The surface this antibody covers mixes greasy and charged ground. One helix offers leucines, a tryptophan and a phenylalanine, with a glutamate beside them. Neighbouring strands add arginine, serine and another glutamate, and loops close the rim with both charges and an exposed tryptophan. The target is a DUF1330 domain-containing protein from Pseudomonadota, and the binder is an Fv, a paired VH and VL. Every structure and verdict below comes from computed prediction; nothing here has been measured.

Target: MTDRYILVNGKVKPEPDLLKWTAWFEAADRQVARTTCGEYVVSTVFLGEDHSFGEGPPLIFETMVFPLGEWNQQDMNRYSTLEQAKAGHADMVKNWTGGKS

Starting binder: VH: QVQLVESGGVVVQPGGSLRLSCAASGFTFSDAVMHWVRQAPGKGLEWVSLIDPKSSEIHYSDSVKGRFTISRDNSKNSLYLQMNSLRTEDTALYYCAKLERGKGYFDSTLAWGQGTLVTVSS VL: QSVLTQPPSASGTPGQRVTISCSGSSAKDERIGINWYQHLPGTAPKLLIYSNNKRSSGVPDRFSGSKSGTSASLAISGLQSEDEADYYCAAGVSDILVVFGGGTKLTVL

Predicted structure:
Amino acid sequence: MTDRYILVNGKVKPEPDLLKWTAWFEAADRQVARTTCGEYVVSTVFLGEDHSFGEGPPLIFETMVFPLGEWNQQDMNRYSTLEQAKAGHADMVKNWTGGKS
Amino acid sequence: QVQLVESGGVVVQPGGSLRLSCAASGFTFSDAVMHWVRQAPGKGLEWVSLIDPKSSEIHYSDSVKGRFTISRDNSKNSLYLQMNSLRTEDTALYYCAKLERGKGYFDSTLAWGQGTLVTVSS
Amino acid sequence: QSVLTQPPSASGTPGQRVTISCSGSSAKDERIGINWYQHLPGTAPKLLIYSNNKRSSGVPDRFSGSKSGTSASLAISGLQSEDEADYYCAAGVSDILVVFGGGTKLTVL
Repeated sequence: MTDRYILVNGKVKPEPDLLKWTAWFEAADRQVARTTCGEYVVSTVFLGEDHSFGEGPPLIFETMVFPLGEWNQQDMNRYSTLEQAKAGHADMVKNWTGGKS
Repeated sequence: QVQLVESGGVVVQPGGSLRLSCAASGFTFSDAVMHWVRQAPGKGLEWVSLIDPKSSEIHYSDSVKGRFTISRDNSKNSLYLQMNSLRTEDTALYYCAKLERGKGYFDSTLAWGQGTLVTVSS
Repeated sequence: QSVLTQPPSASGTPGQRVTISCSGSSAKDERIGINWYQHLPGTAPKLLIYSNNKRSSGVPDRFSGSKSGTSASLAISGLQSEDEADYYCAAGVSDILVVFGGGTKLTVL
């Protein structure tokens, strides 16, 4: 069975009931961060499903980079915790703005 | 070419039972996630149930949980819905549907049958 | 109630352009493709648009889809009497489930 999770007060919690998970998924603000970098958007969300292939902690947060206004991902990374996702978002923004300070 | 043909819809009384069937062709049925979706008169599409290829992940809407049972027979390319303790609100056109995967994880659609009409009426 | 939000109805006269909106968590997530189905009474739902803006085979080019920032839209240009139908947005939100909007009943006046 696919492992499904919800986010409660910043904490990842299992939700095995598909309907409750789906209702939460569509009602929740799953966005962790979103940053426009010139012609690109860096989007980090809570996925709600585990993408880990059974190795290590669940991978349930994801940063993706899209050209602005296009559905064609250019870069991606996944994380297990909200804190990792926030840090990963900031790193991705730096990589796609060409700047390090 | 995906083809899905539902059958078994009839008029039944409240409290009755009915089994719907869906005959599938044009794809590898044993690899597919299958759904039942219904539309009651004057209402929108309501998801009813799903079953994965190996019958290891099965889910129901709250409106039918405990009363309906989804099943499949991969050797017969057939999907079933056993409906027990029928209520007037179960009156609907019932569709068999196949999950169609796109290129991305979140790029799925459904391929649909024509539906079979279930009427629950005294 | 559905998890994706659509207006319950829309209308137009022949030749006009009509737009139907779709909103919700999936509609504003850049990674999730929004699909549109046309549903004529007594028939199977017909996939019109997939992946936000791609037309299914045989769908006239007067049907178009788009997705921006906070919502997705279906546009029908050159409205015809046979376009009178229910229209549903939908999204594949998991590896096994597609969710639907509540539907929009389009009336051609």

Residues marked H: or L: belong to the binder's heavy or light chain; unprefixed residues belong to the target. Numbers run sequentially along each chain, so they are not standard antibody numbering. At the start, H:E57 pairs with R4, L:D29 with R30, L:E30 with R34 and L:R31 with E62, all as salt bridges. L:I32 and L:V93 rest on F25, and L:S94 on W21. Each variant is compared with the baseline, the best design so far.

## H:G104 and L:D95

Q: Two CDR-H3 and CDR-L3 positions change: H:G104→Y / L:D95→F. The glycine has no steady target contact. The aspartate bonds to T2 and pairs with R4, but sits near the like-charged E49. What does an aromatic at each position do?

A: The variant comes out ahead in the prediction and becomes the baseline. L:F95 lies against T2, E49, H51 and F53, and its backbone hydrogen-bonds to E49. H:Y104 only grazes W71, N72 and Q73. Removing a negative charge from beside E49 probably helps, though the two substitutions are not separated.

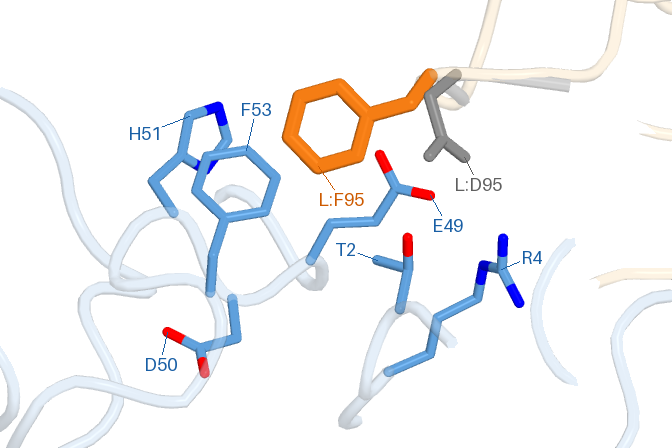
L:D95→F, with the old side chain gray, the new one orange and target residues T2, R4, E49, D50, H51 and F53 blue. Here and below, any dashes link polar atoms that lie close in one sampled model; the discussion ignores those that don't recur across predictions.

## H:E57, H:Y104 and L:R31

Q: Next comes H:E57→Y / H:Y104→H / L:R31→N. H:E57 holds its salt bridge with R4. L:R31 pairs with E62, bonds to the backbone of S43 and lies against V45. Can uncharged or smaller polar groups take over?

A: Predicted affinity is much lower, and the baseline stays. H:Y57 moves onto M1, H:H104 bonds to E62 and touches M64 and W71, and L:N31 keeps S43 and V45. New contacts do appear, but the salt bridges to R4 and E62 are both gone, which is a likely part of the cost.

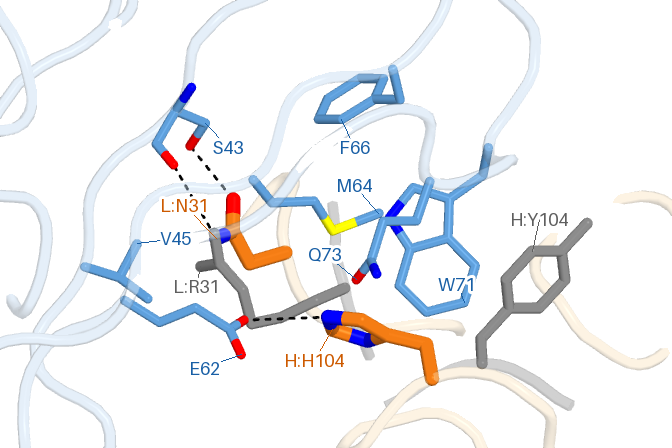
L:R31→N and H:Y104→H, near target residues S43, V45, E62, M64, F66, W71 and Q73.

## L:R31 and L:F95

Q: Now L:R31→S / L:F95→L. The arginine has the same contacts as before, and the phenylalanine covers T2, E49, H51 and F53. Is a short polar residue enough at one position, and a nonaromatic one at the other?

A: By the model, this variant is far less likely to bind, so the baseline is unchanged. L:S31 touches only M64. L:L95 keeps its backbone bond to E49 and its contact with H51, but loses T2 and F53. Serine cannot replace arginine's charge, and leucine seems to cover less here; the blame cannot be divided.

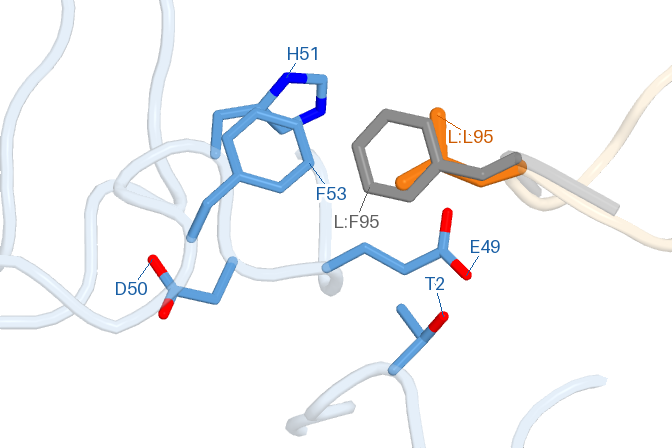
L:F95→L, beside target residues T2, E49, D50, H51 and F53.

## H:E57 and L:R31

Q: What if H:E57→N / L:R31→S removes one charge from each chain? The glutamate pairs with R4, the arginine with E62.

A: The variant is predicted to bind far worse, and the baseline holds. H:N57 makes only faint contact with R4, and L:S31 again reaches M64 alone. Asparagine is polar but neutral, so neither salt bridge survives. That loss is the plainest reading, with the two substitutions still confounded.

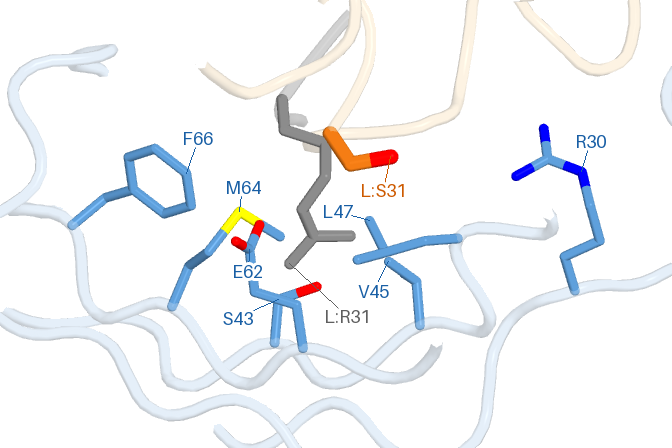
L:R31→S, near target residues R30, S43, V45, L47, E62, M64 and F66.

## H:H59 and L:L97

Q: H:H59→I / L:L97→A turns to the helix. H:H59 rests on L18, while L:L97 rests on L18 and T22. Does trimming or swapping side chains here matter?

A: The prediction shows essentially no change, and the baseline is kept. H:I59 and L:A97 both still meet L18, although T22 is lost. Elsewhere, H:Y104 gains a bond to E62 and contact with M64. The retained nonpolar contact with L18 may be why so little shifts.

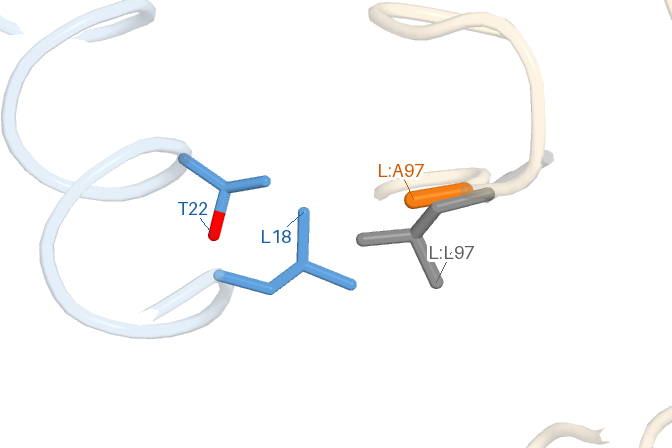
L:L97→A, beside target residues L18 and T22.

## L:S26 and L:S94

Q: Two light-chain serines change in L:S26→G / L:S94→R. L:S26 hydrogen-bonds to E26 through both backbone and side chain, and L:S94 sits against W21. What follows when one loses its side chain and the other gains a long, charged one?

A: The variant falls far behind in the prediction and is not carried forward. The model no longer places the two chains together with confidence, so there are no new contacts to interpret. Glycine cannot make the side-chain bond to E26, and arginine is much bulkier than serine; either could contribute.

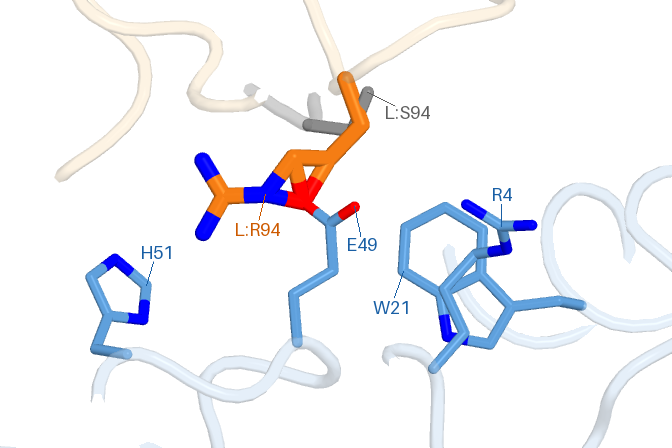
L:S94→R, near target residues W21, R4, E49 and H51.

## H:Y105, L:R31 and L:S94

Q: Consider H:Y105→W / L:R31→S / L:S94→Y. H:Y105 covers L47 and H51 and bonds to H51, L:R31 pairs with E62, and L:S94 meets W21. Can two larger aromatics make up for a lost charge?

A: Predicted affinity drops sharply, leaving the baseline in place. Once more the modelled complex is too uncertain to read contacts from. Losing the arginine's charge opposite E62 is a plausible contributor, but the data cannot separate it from the added bulk.

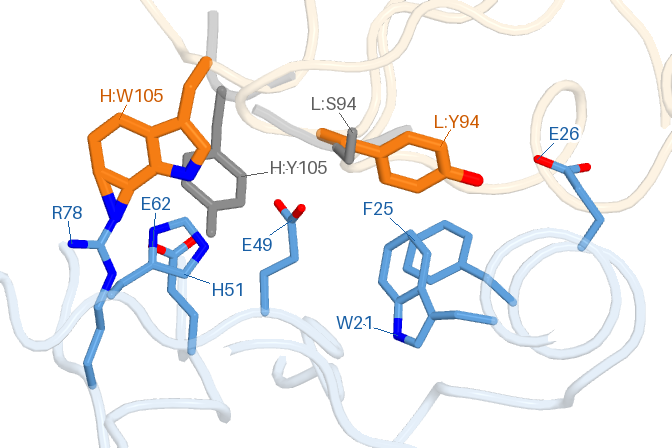
H:Y105→W and L:S94→Y, near target residues W21, F25, E26, E49, H51, E62 and R78.

## H:T109, L:K28 and L:G33

Q: H:T109→H / L:K28→W / L:G33→L alters three residues with no steady target contact. Is there anything to gain from positions that are idle?

A: This variant is predicted to bind better, and all three substitutions join the baseline. L:W28 lies on E26 and its side chain bonds to that residue's backbone; L:L33 reaches W71. H:H109 still touches nothing steadily. H:Y104 now also meets E62 and M64, while some L:S25 bonds disappear. The added nonpolar surface on the light chain probably helps, though its share is not isolated.

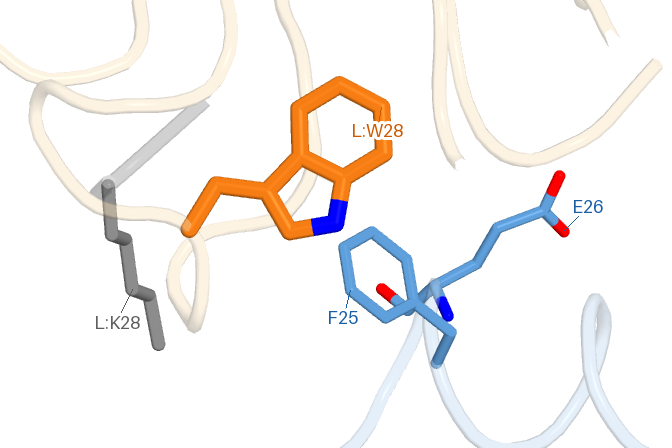
L:K28→W, beside target residues F25 and E26.

## H:Y105 and L:R31

Q: Here H:Y105→I / L:R31→M puts nonpolar side chains at both positions. H:Y105 covers L47 and H51. In the new baseline L:R31 bonds to S43 and the backbone of E62, touches V45 and W71, and keeps its salt bridge with E62. Is greasy contact enough?

A: The model makes the variant far less likely to bind, and the baseline stands. H:I105 retains L47 and H51. L:M31 touches V45, M64 and W71, so it is well packed, yet it has no charge to offer E62. That missing charge is the likelier weakness, though the pair was tested together.

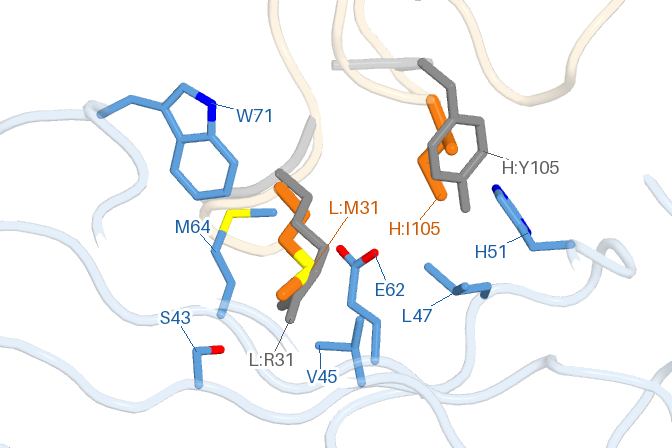
L:R31→M and H:Y105→I, near target residues S43, V45, L47, H51, E62, M64 and W71.

## H:H59 and H:Y105

Q: H:H59→W / H:Y105→S enlarges one heavy-chain residue and shrinks another. H:H59 rests on L18, and H:Y105 on L47 and H51. Which way does the balance tip?

A: The variant comes out ahead in the prediction and becomes the baseline with both substitutions. H:W59 spreads over P16, D17 and L18, and H:S105 hydrogen-bonds to E62 and R78. H:Y104 leaves E62 and M64 and settles on W71 and Q73. A broad aromatic on the helix end and a small polar group between charged residues both look suitable, but neither is credited alone.

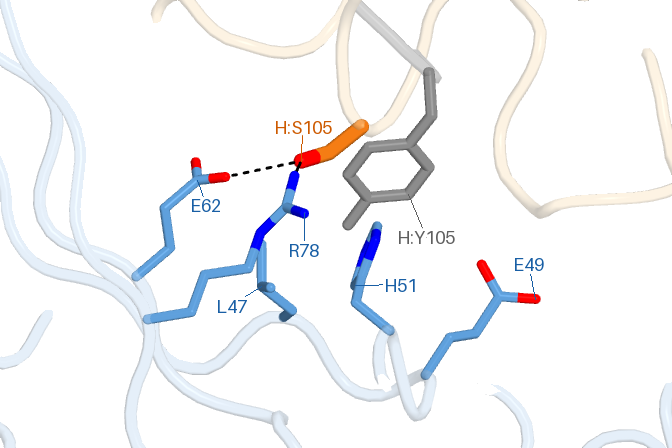
H:Y105→S, beside target residues L47, E49, H51, E62 and R78.

## L:I32 and L:I96

Q: L:I32→F / L:I96→Q replaces two isoleucines, one lying on F25 and the other on L18. Does a larger ring, or a polar chain, serve as well?

A: Predicted affinity is far lower, and the baseline remains. L:F32 has no steady target contact, and L:Q96 only brushes R4 and L18. The H:S105 bonds to E62 and R78 also vanish. Polar glutamine is a poor match for L18, and the larger ring may not fit at F25.

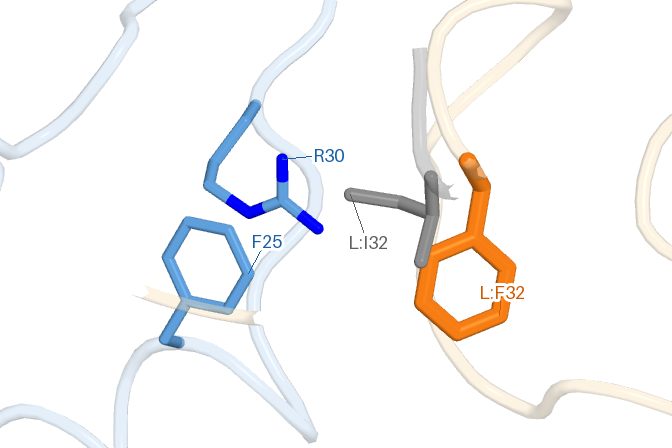
L:I32→F, near target residues F25 and R30.

## H:Y104 and H:F106

Q: In CDR-H3, H:Y104→T / H:F106→Y changes two aromatics. H:Y104 lies on W71 and Q73, H:F106 on F25 and L47. How much depends on them?

A: The variant is predicted to bind worse, by a plain margin, so neither substitution is kept. H:T104 loses steady contact, H:Y106 keeps F25 but not L47, and H:S105 drops its bonds to E62 and R78. Threonine's smaller size probably leaves W71 less covered.

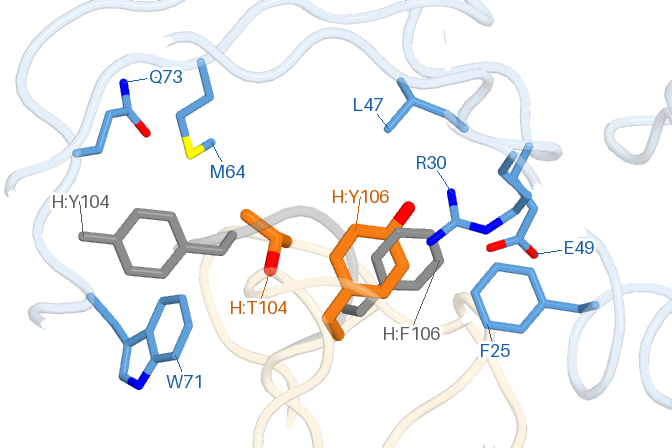
H:F106→Y and H:Y104→T, near target residues F25, R30, L47, E49, M64, W71 and Q73.

## H:Y104 and L:L33

Q: H:Y104→G / L:L33→P touches two neighbours of W71. The tyrosine covers W71 and Q73; the leucine covers W71. What if both shrink back?

A: It comes out behind in the prediction, and the baseline is retained. H:G104 makes no steady contact and L:P33 hardly reaches W71. H:S105 also loses its bond to R78. Reduced cover over W71 is the likely reason, shared between the two changes.

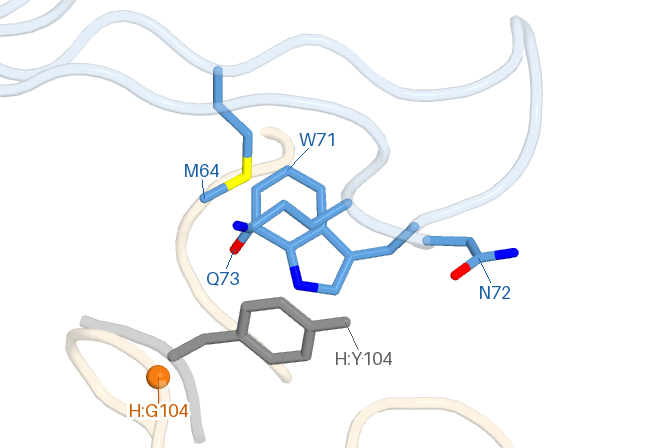
H:Y104→G, beside target residues M64, W71, N72 and Q73.

## H:W59, H:Y104 and L:E30

Q: Try H:W59→M / H:Y104→F / L:E30→I. The tryptophan covers P16, D17 and L18, the tyrosine W71 and Q73. L:E30 pairs with R34 and lies on F66 and W71. Can nonpolar stand-ins do the work?

A: By the model, binding is much less likely, and the baseline stays. H:M59 meets L18 and L19, H:F104 meets N72 and Q73, and L:I30 keeps F66 and W71 but loses the salt bridge with R34. That lost charge pairing is a reasonable suspect among three changes.

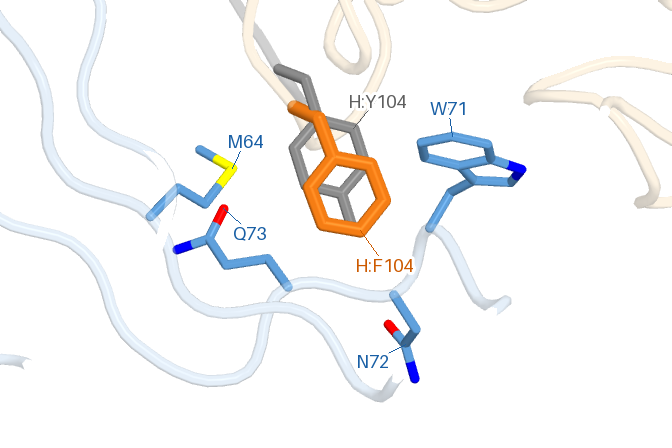
H:Y104→F, beside target residues M64, W71, N72 and Q73.

## H:E57, L:W28 and L:E30

Q: H:E57→I / L:W28→M / L:E30→Y removes two acids and an aromatic. H:E57 pairs with R4 and L:E30 with R34, while L:W28 covers F25 and E26. What remains?

A: The variant is predicted to bind far worse and is set aside. Its modelled complex is not confident enough to list contacts. Both arginines lose an acidic partner, which probably matters, but the role of L:W28 cannot be separated out.

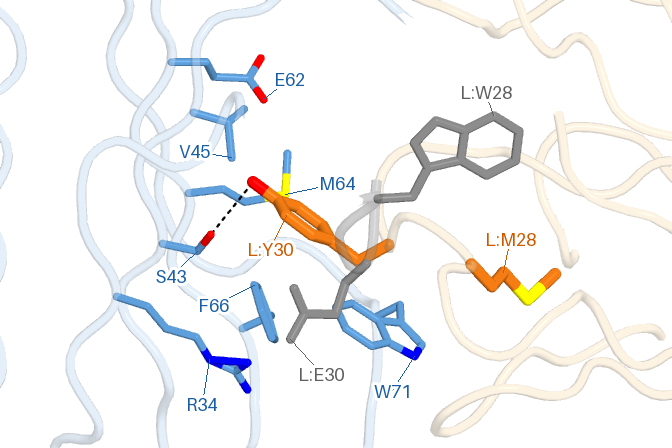
L:E30→Y and L:W28→M, near target residues R34, S43, V45, E62, M64, F66 and W71.

## The best design

The last baseline is the overall best, and it is predicted to bind far better than the starting design. It carries H:H59→W / H:G104→Y / H:Y105→S / H:T109→H / L:K28→W / L:G33→L / L:D95→F.

Final binder: VH: QVQLVESGGVVVQPGGSLRLSCAASGFTFSDAVMHWVRQAPGKGLEWVSLIDPKSSEIWYSDSVKGRFTISRDNSKNSLYLQMNSLRTEDTALYYCAKLERGKYSFDSHLAWGQGTLVTVSS VL: QSVLTQPPSASGTPGQRVTISCSGSSAWDERILINWYQHLPGTAPKLLIYSNNKRSSGVPDRFSGSKSGTSASLAISGLQSEDEADYYCAAGVSFILVVFGGGTKLTVL

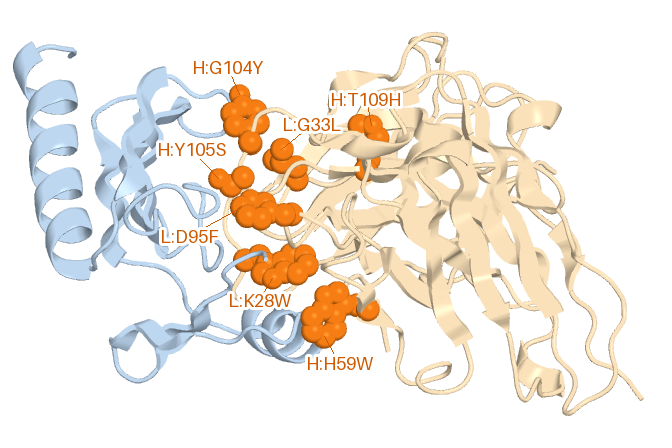
The whole complex, target pale blue and binder pale orange, with the side chains that differ from the start as orange spheres.

## What this target wants

Q: What do the predictions favor in a binder for this surface?

A: They favor matched charges first. An acid at H:57 faces R4, an acid at L:30 faces R34, and a long basic residue at L:31 faces E62 while also reaching S43. Every variant that replaces one of these falls far behind, always alongside other changes, so the pattern is consistent but not isolated.

They also favor aromatic or nonpolar cover in particular places: tryptophan at H:59 over P16, D17 and L18; tyrosine at H:104 near W71; phenylalanine at L:95 among T2, E49, H51 and F53; tryptophan at L:28 by F25 and E26; and leucine at L:33 against W71. Isoleucine at L:32 and L:96 suits F25 and L18. At H:105, small, polar serine reaches E62 and R78. L:97 looks more tolerant, and the contacts do not explain any benefit from H:H109.

The things to avoid are neutral replacements at the charged positions, an acid at L:95 beside E49, and, more tentatively, bulky residues at L:94.